User: The target is a coiled coil domain-containing protein from Gammaproteobacteria, and the binder is a nanobody. The site is a chemical puzzle: its helices mix positive K13, K28 and K64 with negative D17, D24, E27 and E53, polar Q49, Q56 and T60, and small greasy spots such as V9, L16, L59, M62 and A63. A binder has to answer the charges and still bury something. Here are the sequences, each numbered straight along the chain as shown.
Target: MSKSRDQMVAAIKAQLDETNEMLDDLEKKASKASSDAQAKYEEQIAKLQKQSEEVQTKLTEMAKAGEESWRELLAEAEKMRDAFIHSINYFRSQL
Starting nanobody: QVQLVESGGGVVQTGDSLMLSCTVSGHVSSTSYMGWFRQTPRKQREFVAAISRSGRITIYGNSVKGRFTVSRDNAKNMVYLRMNSLKPEDTAVYFCAVIRLIYDPDDALENVKYWGQGTQVTVSS

Predicted structure:
């Protein structure tokens, strides 16, 4: 059981690391945008940064959870991860 | 090409406070943490504290929780470690670090991307 939790936490963390690299690339591209577009891009990037932190917080909760509750936290973490990845891909399509 | 330069180390007495500073230059990902480690001779570097770019998430090692505070000023590209109620056991070289996303202090060392050169803190009894 704790091995399964640790495996799921590690898998989500690996996906977040990859997705955060995509966010870093988007931040670099946005910094080169025209001044008219930069305010919009900065707002969108701030939302993505918050989403990344929310998944990080959920992973921490899941890693510390007991046998009774970590699977519920897993479902929440997976949903938040998927939303973050979707948001990243949508923003990439707009550049 | 990220550079981390620590300052503020020195010799102090038991019970004193000290603040360390870290100047950050170069590009650091917004999802990276900035943090502090410390090391005594012949031991692995010990995680001390980390803070997210937003400042909303802070993580502390158990040995310093309640005594040390990590903070940052993004406008100045500075990261700080305020150390209160210092003990001889806090004597170490303190390193500023850029740390990838972490969820557990035990994973912090393996997620360090960049290290500073370190600053010595010596706490006399």
């Amino acid at each position: 059981m704790s091995k399964s939790r640790d495996q799921m936490v590690a898998a989500i963390k690996a996906q977040l690391d990859e997705t955060n690299e995509m966010l870093d690339d988007l931040e670099k591209k946005a910094s080169k945008a025209s001044s008219d577009a930069q305010a919009k891009y900065e707002e969108q990037i701030a939302k993505l940064q918050k989403q990344s932190e929310e998944v990080q917080t959920k992973l921490t909760e899941m890693a510390k959870a007991g046998e009774e509750s970590w699977r519920e936290l897993l479902a929440e973490a997976e949903k938040m991860r998927d939303a973050f990845i979707h948001s990243i891909n949508y923003f990439r399509s707009q550049l | 090409q990220v550079q981390l330069v620590e300052s503020g180390g020195g010799v102090v007495q038991t019970g004193d406070s000290l603040m360390l500073s870290c100047t950050v230059s170069g590009h650091v990902s917004s999802t990276s943490y900035m943090g502090w480690f410390r090391q005594t001779p012949r031991k692995q570097r010990e995680f001390v504290a980390a803070i997210s770019r937003s400042g909303r998430i802070t993580i502390y090692g158990n040995s310093v929780k309640g005594r040390f505070t990590v903070s940052r000023d993004n406008a100045k590209n500075m990261v700080y470690l305020r150390m209160n109620s210092l003990k001889p056991e806090d004597t170490a070289v303190y390193f500023c670090a850029v740390i990838r996303l972490i969820y557990d202090p035990d994973d912090a060392l393996e997620n360090v991307k960049y290290w500073g050169q370190g600053t010595q803190v010596t706490v006399s009894s």
What does the starting design do there?

Expert: Its CDR1 lies along D24, E27, N20 and Q49, its CDR2 meets E53, and its CDR3 covers K13, D17 and the greasy spots. Both the structures and the binding changes discussed here are computed by a model that scores predicted interfaces; none of it is measured.

User: Trial 1 makes two substitutions, S29H in CDR1 and Y103N in CDR3. S29 packs against the target's D24, while Y103 lies over V9, K13, L59, T60 and A63. After S29H and Y103N together, how well does this binder bind?

Expert: Probably much less well than before, so the starting design remains the running best. Neither H29 nor N103 settles into a reliable predicted position, so the old contacts have no dependable replacement. N103 is smaller than Y103 and has no aromatic ring, which may cost cover over the greasy spots, but the pair can't show which substitution does the harm.

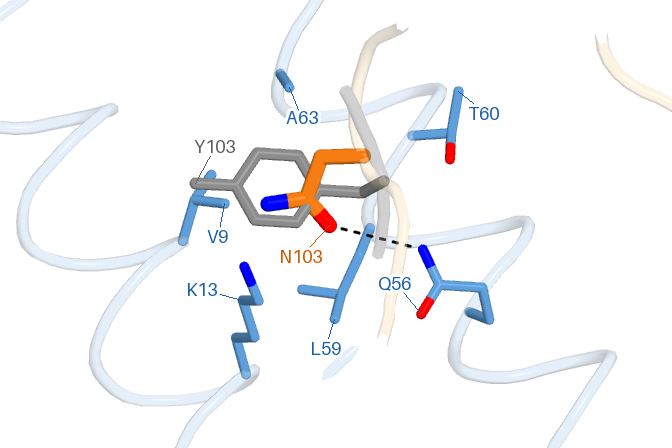
Y103N in close-up, with the old side chain gray, the new one orange, and the target's V9, K13, Q56, L59, T60 and A63 blue. Each close-up shows one of several predicted models, with close polar atoms joined by dashes; the text counts only contacts that most of the models share.

User: Trial 2 is L101S, in CDR3. L101 packs on the target's K13, L16 and Q56, and its backbone hydrogen-bonds to K13. Is L101S an upgrade over the running best for binding?

Expert: Yes, it's a predicted upgrade, and S101 is carried forward. The backbone bond to K13 stays and so does the packing on Q56, while the packing on K13 and L16 goes. A plausible reason is that a small polar side chain is more at ease than a greasy one beside K13 and Q56.

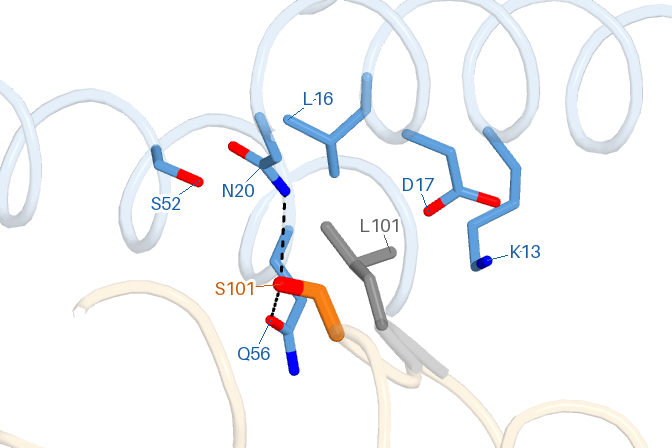
L101S in close-up, with the target's K13, L16, D17, N20, S52 and Q56.

User: Trial 3 is I102T, next door in CDR3. The backbone of I102 hydrogen-bonds to the target's Q56. Could you advise me whether I102T weakens or strengthens the grip of this binder on the target?

Expert: It weakens the grip, by prediction, so I102 stays. T102 keeps the same backbone bond to Q56, and the backbone of the binder's S54 even gains one to E53. The contacts therefore don't explain the loss. All that plainly changes at the position is that a greasy side chain becomes a more polar one.

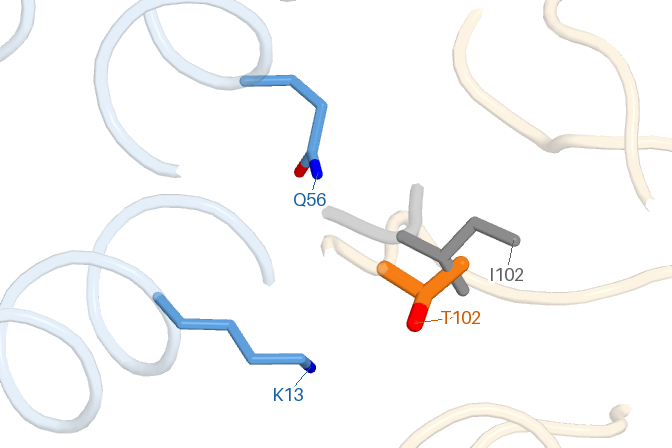
I102T in close-up, with the target's K13 and Q56.

User: Trial 4 is S52N, in CDR2, where S52 of the binder hydrogen-bonds to the target's E53. Does S52N damage binding to the target?

Expert: It doesn't; binding is predicted to improve, and N52 joins S101 in the running best. Oddly, the modelled bond to E53 is gone, leaving N52 with only a marginal touch on that residue. The contacts don't account for the gain. N52 is still polar and able to hydrogen-bond, so it remains a reasonable neighbor for a charged glutamate.

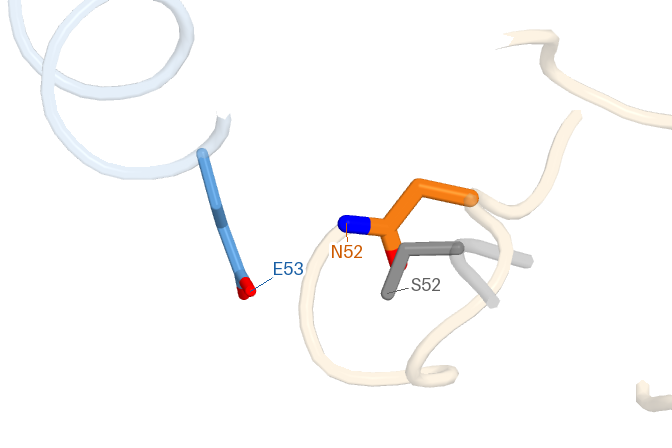
S52N in close-up, with the target's E53.

User: Trial 5 returns to CDR3 with Y103Q. In the running best, Y103 packs on the target's V9, K13, L59 and A63. What does Y103Q do to affinity for the target?

Expert: It lowers it, according to the model, so Y103 is kept. Q103 still reaches V9, L59 and A63 but no longer packs on K13. The likely cost is the aromatic ring, since glutamine offers a slimmer, more polar surface to those greasy residues.

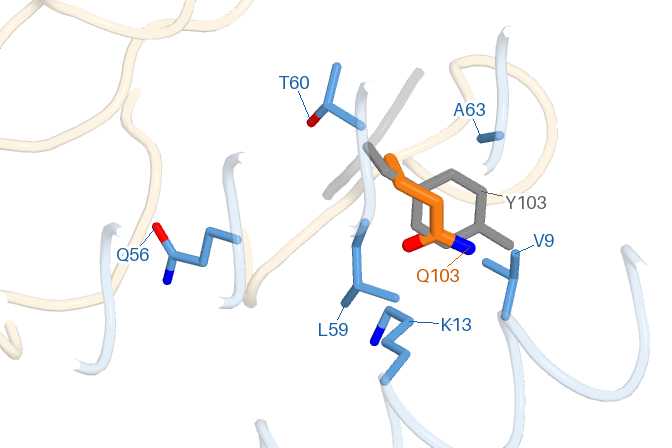
Y103Q in close-up, with the target's V9, K13, Q56, L59, T60 and A63.

User: Trial 6 is S30D, in CDR1. S30 hydrogen-bonds to the target's E27 and Q49 and packs on Q49. Would you rate S30D as positive, negative or null for affinity?

Expert: Negative, most likely, and by a large margin; S30 remains. D30 has no dependable predicted placement, so neither of the old hydrogen bonds can be counted on. Charge offers a simple inference: aspartate brings a negative charge to a spot beside E27, which is negative too, whereas serine is neutral.

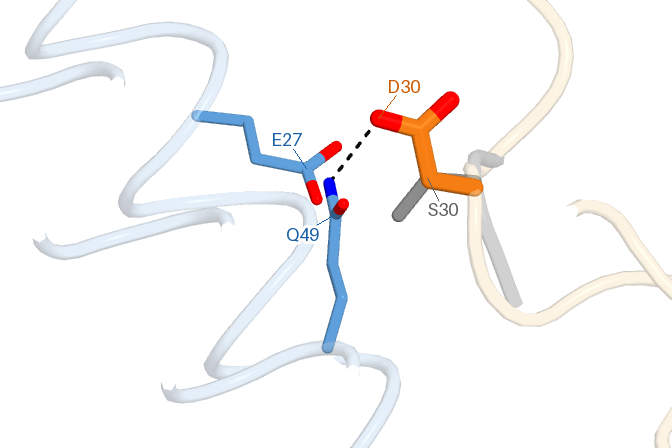
S30D in close-up, with the target's E27 and Q49.

User: Trial 7 is S101Y, at the CDR3 position that now holds serine. S101 hydrogen-bonds to the target's D17, and its backbone bonds to K13. After S101Y, how well does this binder bind?

Expert: Probably far less well than before, so S101 stays. Y101 keeps a hydrogen bond to D17 and packs on it, and the binder's N52 gains a bond to E53. But the backbone bond to K13 disappears, as do N111's hydrogen bond to K13 and H27's packing on D24. The larger side chain may be hard to fit without disturbing its neighbors.

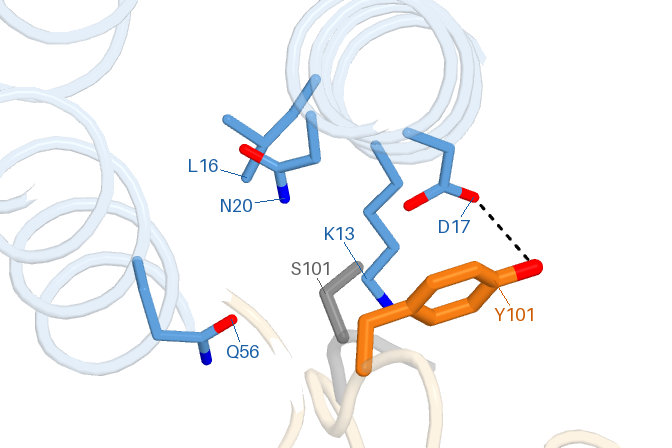
S101Y in close-up, with the target's K13, L16, D17, N20 and Q56.

User: Trial 8 is T31Y, in CDR1, where T31 packs on the target's N20. Is T31Y an upgrade over the running best for binding?

Expert: No, it's a steep downgrade in the predictions, and T31 is retained. On paper the contacts grow: Y31 still packs on N20 and adds a hydrogen bond to E21, while the binder's S29 bonds to D24 and its N52 to E53. The contact list doesn't explain the result. Tyrosine is much bulkier than threonine, so crowding is possible, but that is only a guess.

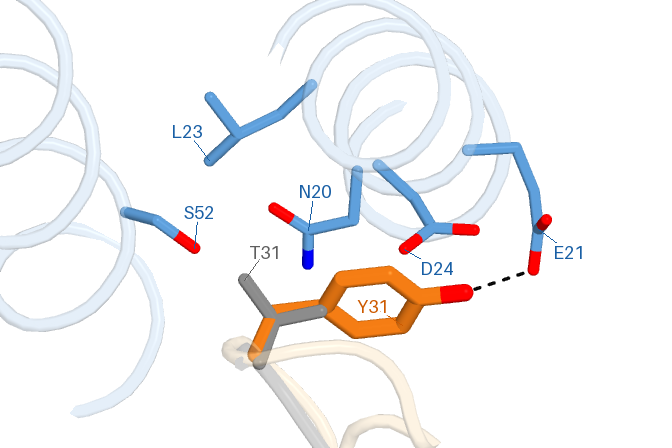
T31Y in close-up, with the target's N20, E21, L23, D24 and S52.

User: Trial 9 is S29H, this time on its own. S29 packs on the target's D24. Does S29H weaken or strengthen the grip of this binder on the target?

Expert: It weakens it badly, by prediction, and S29 stays. H29 packs on D24 and gains a hydrogen bond to it, yet CDR3 loses the backbone bond from S101 to K13 and Y103's packing on A63. One local bond seems not to repay what goes missing elsewhere, perhaps because the bulkier ring shifts how the binder sits.

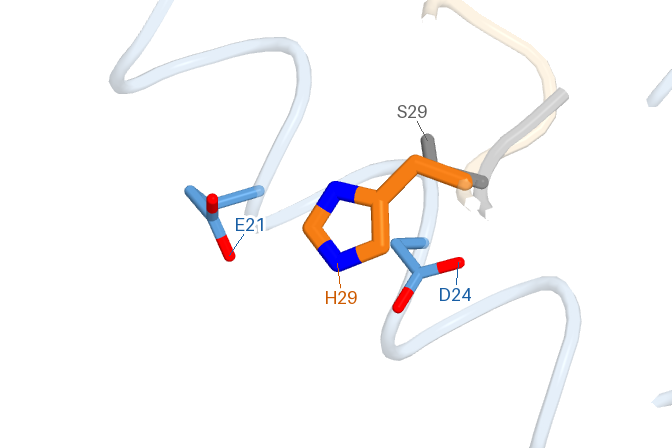
S29H in close-up, with the target's E21 and D24.

User: Trial 10 is Y103W, one aromatic for another in CDR3. Y103 packs on the target's V9, K13, L59 and A63. Does Y103W damage binding to the target?

Expert: It does; binding is expected to suffer heavily, so Y103 is kept. W103 packs on K13, L16, Q56 and L59 instead, leaving V9 and A63 uncovered, and the backbone bond from S101 to K13 is lost. Aromaticity alone is evidently not enough here; the larger tryptophan probably doesn't fit the place tyrosine occupies.

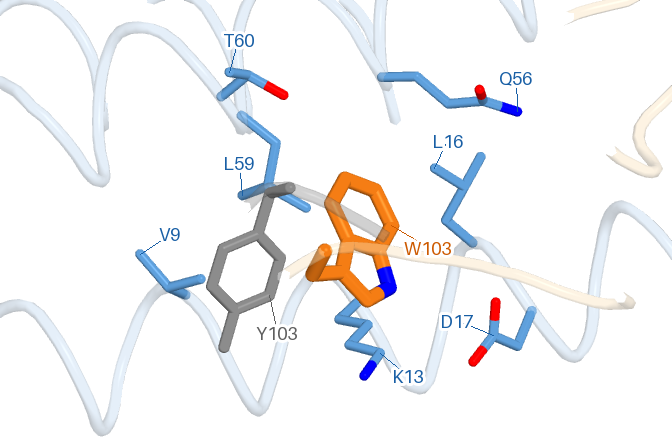
Y103W in close-up, with the target's V9, K13, L16, D17, Q56, L59 and T60.

User: Trial 11 is S29Y, at the CDR1 serine that packs on the target's D24. Tell me what S29Y does to affinity for the target.

Expert: It lowers it sharply in the model, and S29 remains. Y29 makes no lasting contact, and the whole binder shifts on the target. The binder's R53 gains a salt bridge with E27, but H27 loses its hydrogen bond and packing on D24, and S30 loses its bond to E27. As with H29, a large ring in place of a small serine is the likely trouble.

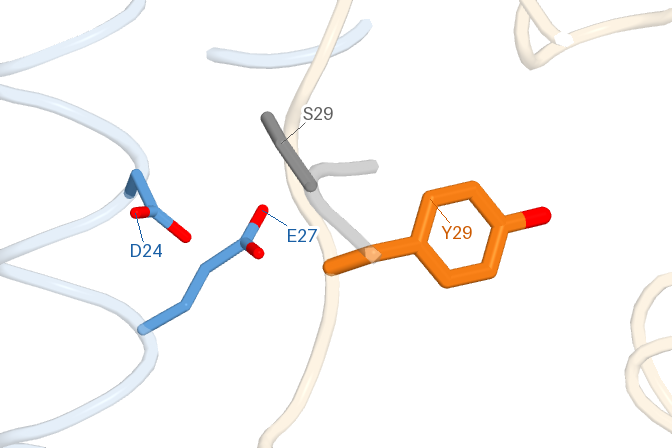
S29Y in close-up, with the target's D24 and E27.

User: Trial 12 pairs I57L in CDR2 with N111D in CDR3. I57 packs on the target's Q56, and N111 hydrogen-bonds to K13. Would you rate I57L with N111D as positive, negative or null for affinity?

Expert: Positive, most likely, and both substitutions are carried forward. L57 packs on the target's T57 as well as Q56. D111 forms a salt bridge with K13, though it also sits near D17, which shares its negative charge. S101 gains a side-chain bond to K13, and Y103 trades K13 for M62. Opposite charges at K13 offer a sensible reason, but the pair was not separated, so neither gets sole credit.

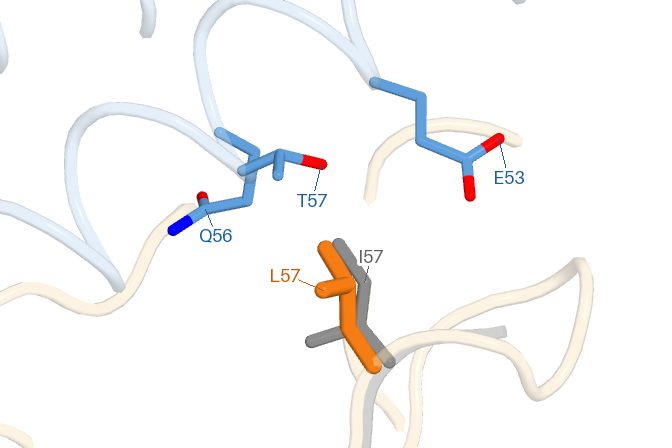
I57L in close-up, with the target's E53, Q56 and T57.

User: Trial 13 is Y33L, in CDR1, where Y33 packs on the target's Q56. After Y33L, how well does this binder bind?

Expert: Probably better than before, so L33 enters the running best. L33 still packs on Q56, and the binder's I59 now packs on T60. Against that, L57 lets go of the target's T57, and the binder's K65 comes near K64, two positive charges together. Perhaps a compact greasy side chain simply suits this spot better than a large ring.

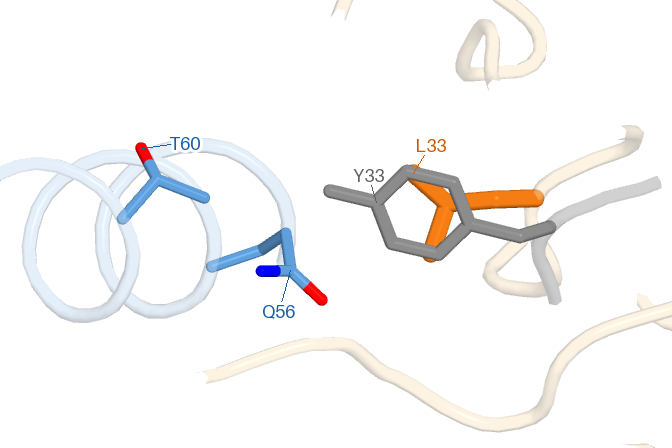
Y33L in close-up, with the target's Q56 and T60.

User: Trial 14 is D111Q, in CDR3. D111 holds a salt bridge with the target's K13 but lies close to the like-charged D17. Is D111Q an upgrade over the running best for binding?

Expert: No, it's a predicted downgrade, and D111 stays. Q111 hydrogen-bonds to K13 and packs on it, and the strain with D17 is relieved. Even so, the neutral side chain can't form a salt bridge, which is the likeliest loss.

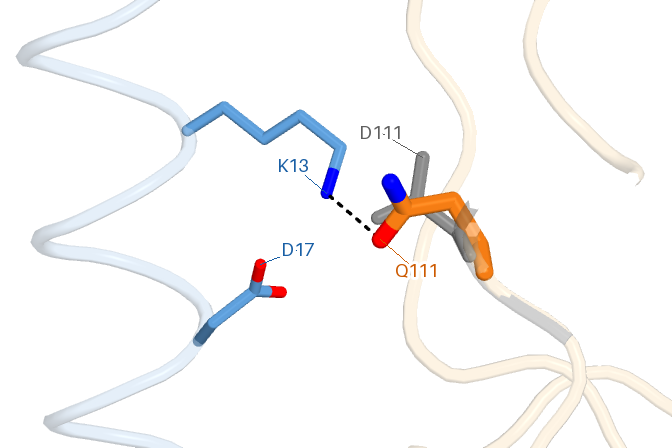
D111Q in close-up, with the target's K13 and D17.

User: Trial 15 is D104F, also in CDR3, where D104 only grazes the target's A63. Does D104F weaken or strengthen the grip of this binder on the target?

Expert: Neither; the predicted grip is essentially unchanged, and D104 is kept. F104 packs properly on A63, and L57 gains packing on T60. The extra greasy contact seems to buy little, possibly because alanine offers so small a surface.

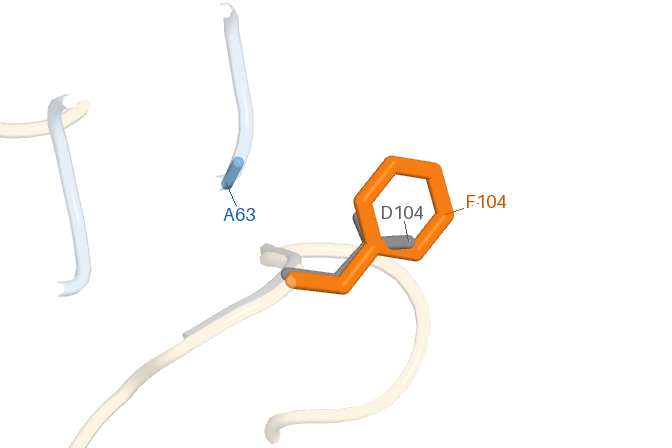
D104F in close-up, with the target's A63.

User: Trial 16 is Y103D. In the present running best, Y103 packs on the target's V9, L59, M62 and A63. Does Y103D damage binding to the target?

Expert: It doesn't; binding is predicted to hold steady, though Y103 keeps its place. D103 touches V9, K13 and L59 and gives up M62 and A63. Its negative charge beside K13 may offset the lost greasy cover, something neutral Q103 could not offer, although that was tried in an earlier background.

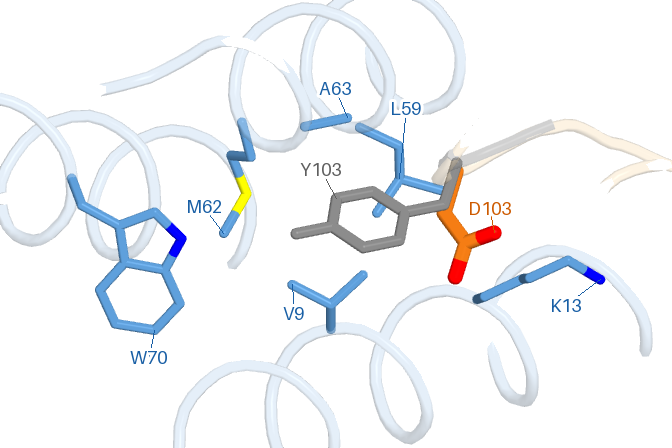
Y103D in close-up, with the target's V9, K13, L59, M62, A63 and W70.

User: Trial 17 is L33Q, in CDR1, where L33 packs on the target's Q56. What does L33Q do to affinity for the target?

Expert: It lowers it, by prediction, so L33 stays. Q33 swaps packing on Q56 for a hydrogen bond to it. Y103 gains K13 but loses M62, and S101 loses its bond to K13. The new bond apparently doesn't make up for the greasy side chain.

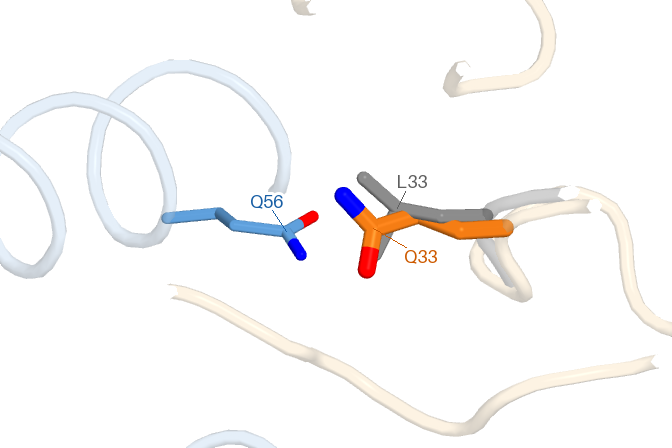
L33Q in close-up, with the target's Q56.

User: Trial 18 is R56N, in CDR2. R56 packs on the target's E53 and forms a salt bridge with it. Would you rate R56N as positive, negative or null for affinity?

Expert: Null, most likely, and R56 is retained. N56 hardly meets E53, and N52 loses its hydrogen bond there too. In return, the backbone of S54 bonds to E53 and L57 packs on T60. Those gains may cover the lost salt bridge, which would make it less vital than it looks.

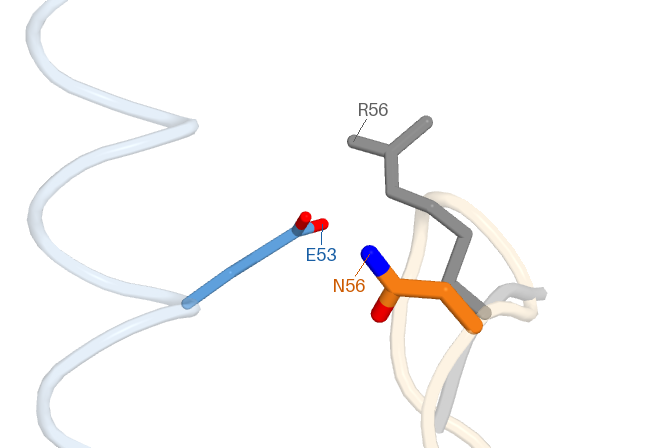
R56N in close-up, with the target's E53.

User: Trial 19 is L33I, which keeps a greasy side chain against the target's Q56. After L33I, how well does this binder bind?

Expert: Probably about as well as before, and L33 is kept. I33 packs on Q56 just as L33 does, while Y103 loses its packing on L59. The two side chains are equally greasy and alike in size, which fits so small a change.

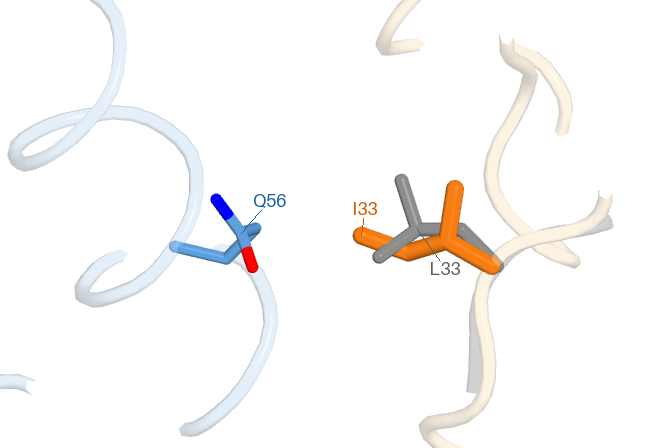
L33I in close-up, with the target's Q56.

User: That was the last trial. Which design stands as the overall best?

Expert: The one carrying L101S, S52N, I57L, N111D and Y33L. It is predicted to bind far better than the starting design, with a confidently modelled interface, though whether it really binds is unknown.
Final nanobody: QVQLVESGGGVVQTGDSLMLSCTVSGHVSSTSLMGWFRQTPRKQREFVAAINRSGRLTIYGNSVKGRFTVSRDNAKNMVYLRMNSLKPEDTAVYFCAVIRSIYDPDDALEDVKYWGQGTQVTVSS

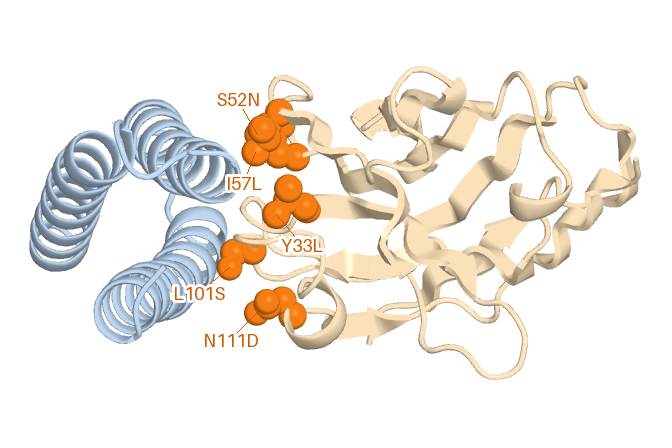
The whole final complex, with the target pale blue, the binder pale orange, and the side chains that differ from the start shown as orange spheres.

User: So what does this target want from a binder?

Expert: In CDR1, the predictions favor small, neutral side chains near D24, E27 and N20. S29 suffers when replaced by histidine or tyrosine, S30 when replaced by aspartate, and T31 when replaced by tyrosine. Position 33, over Q56, prefers leucine or isoleucine to tyrosine or glutamine.

In CDR2, N52 is favored over serine near E53, for reasons the contacts leave open. R56 makes a salt bridge with E53, yet asparagine does about as well. L57 arrived together with D111, so its own worth is unproven.

In CDR3, position 101 wants a small polar serine between K13 and D17, rather than leucine or tyrosine. I102 is better left greasy than changed to threonine. At 103, tyrosine covers V9, L59, M62 and A63; aspartate is tolerated, while glutamine and tryptophan fared worse in earlier backgrounds. At 111, a negative charge facing K13 is preferred to glutamine, while its advantage over asparagine was seen only alongside I57L. Position 104 seems indifferent to gaining a greasy ring.

The things to avoid, then, are bulky rings at 29, 31 and 101 and a negative charge at 30. A longer contact list is no guarantee either: T31Y gains contacts and is still predicted to bind far less well.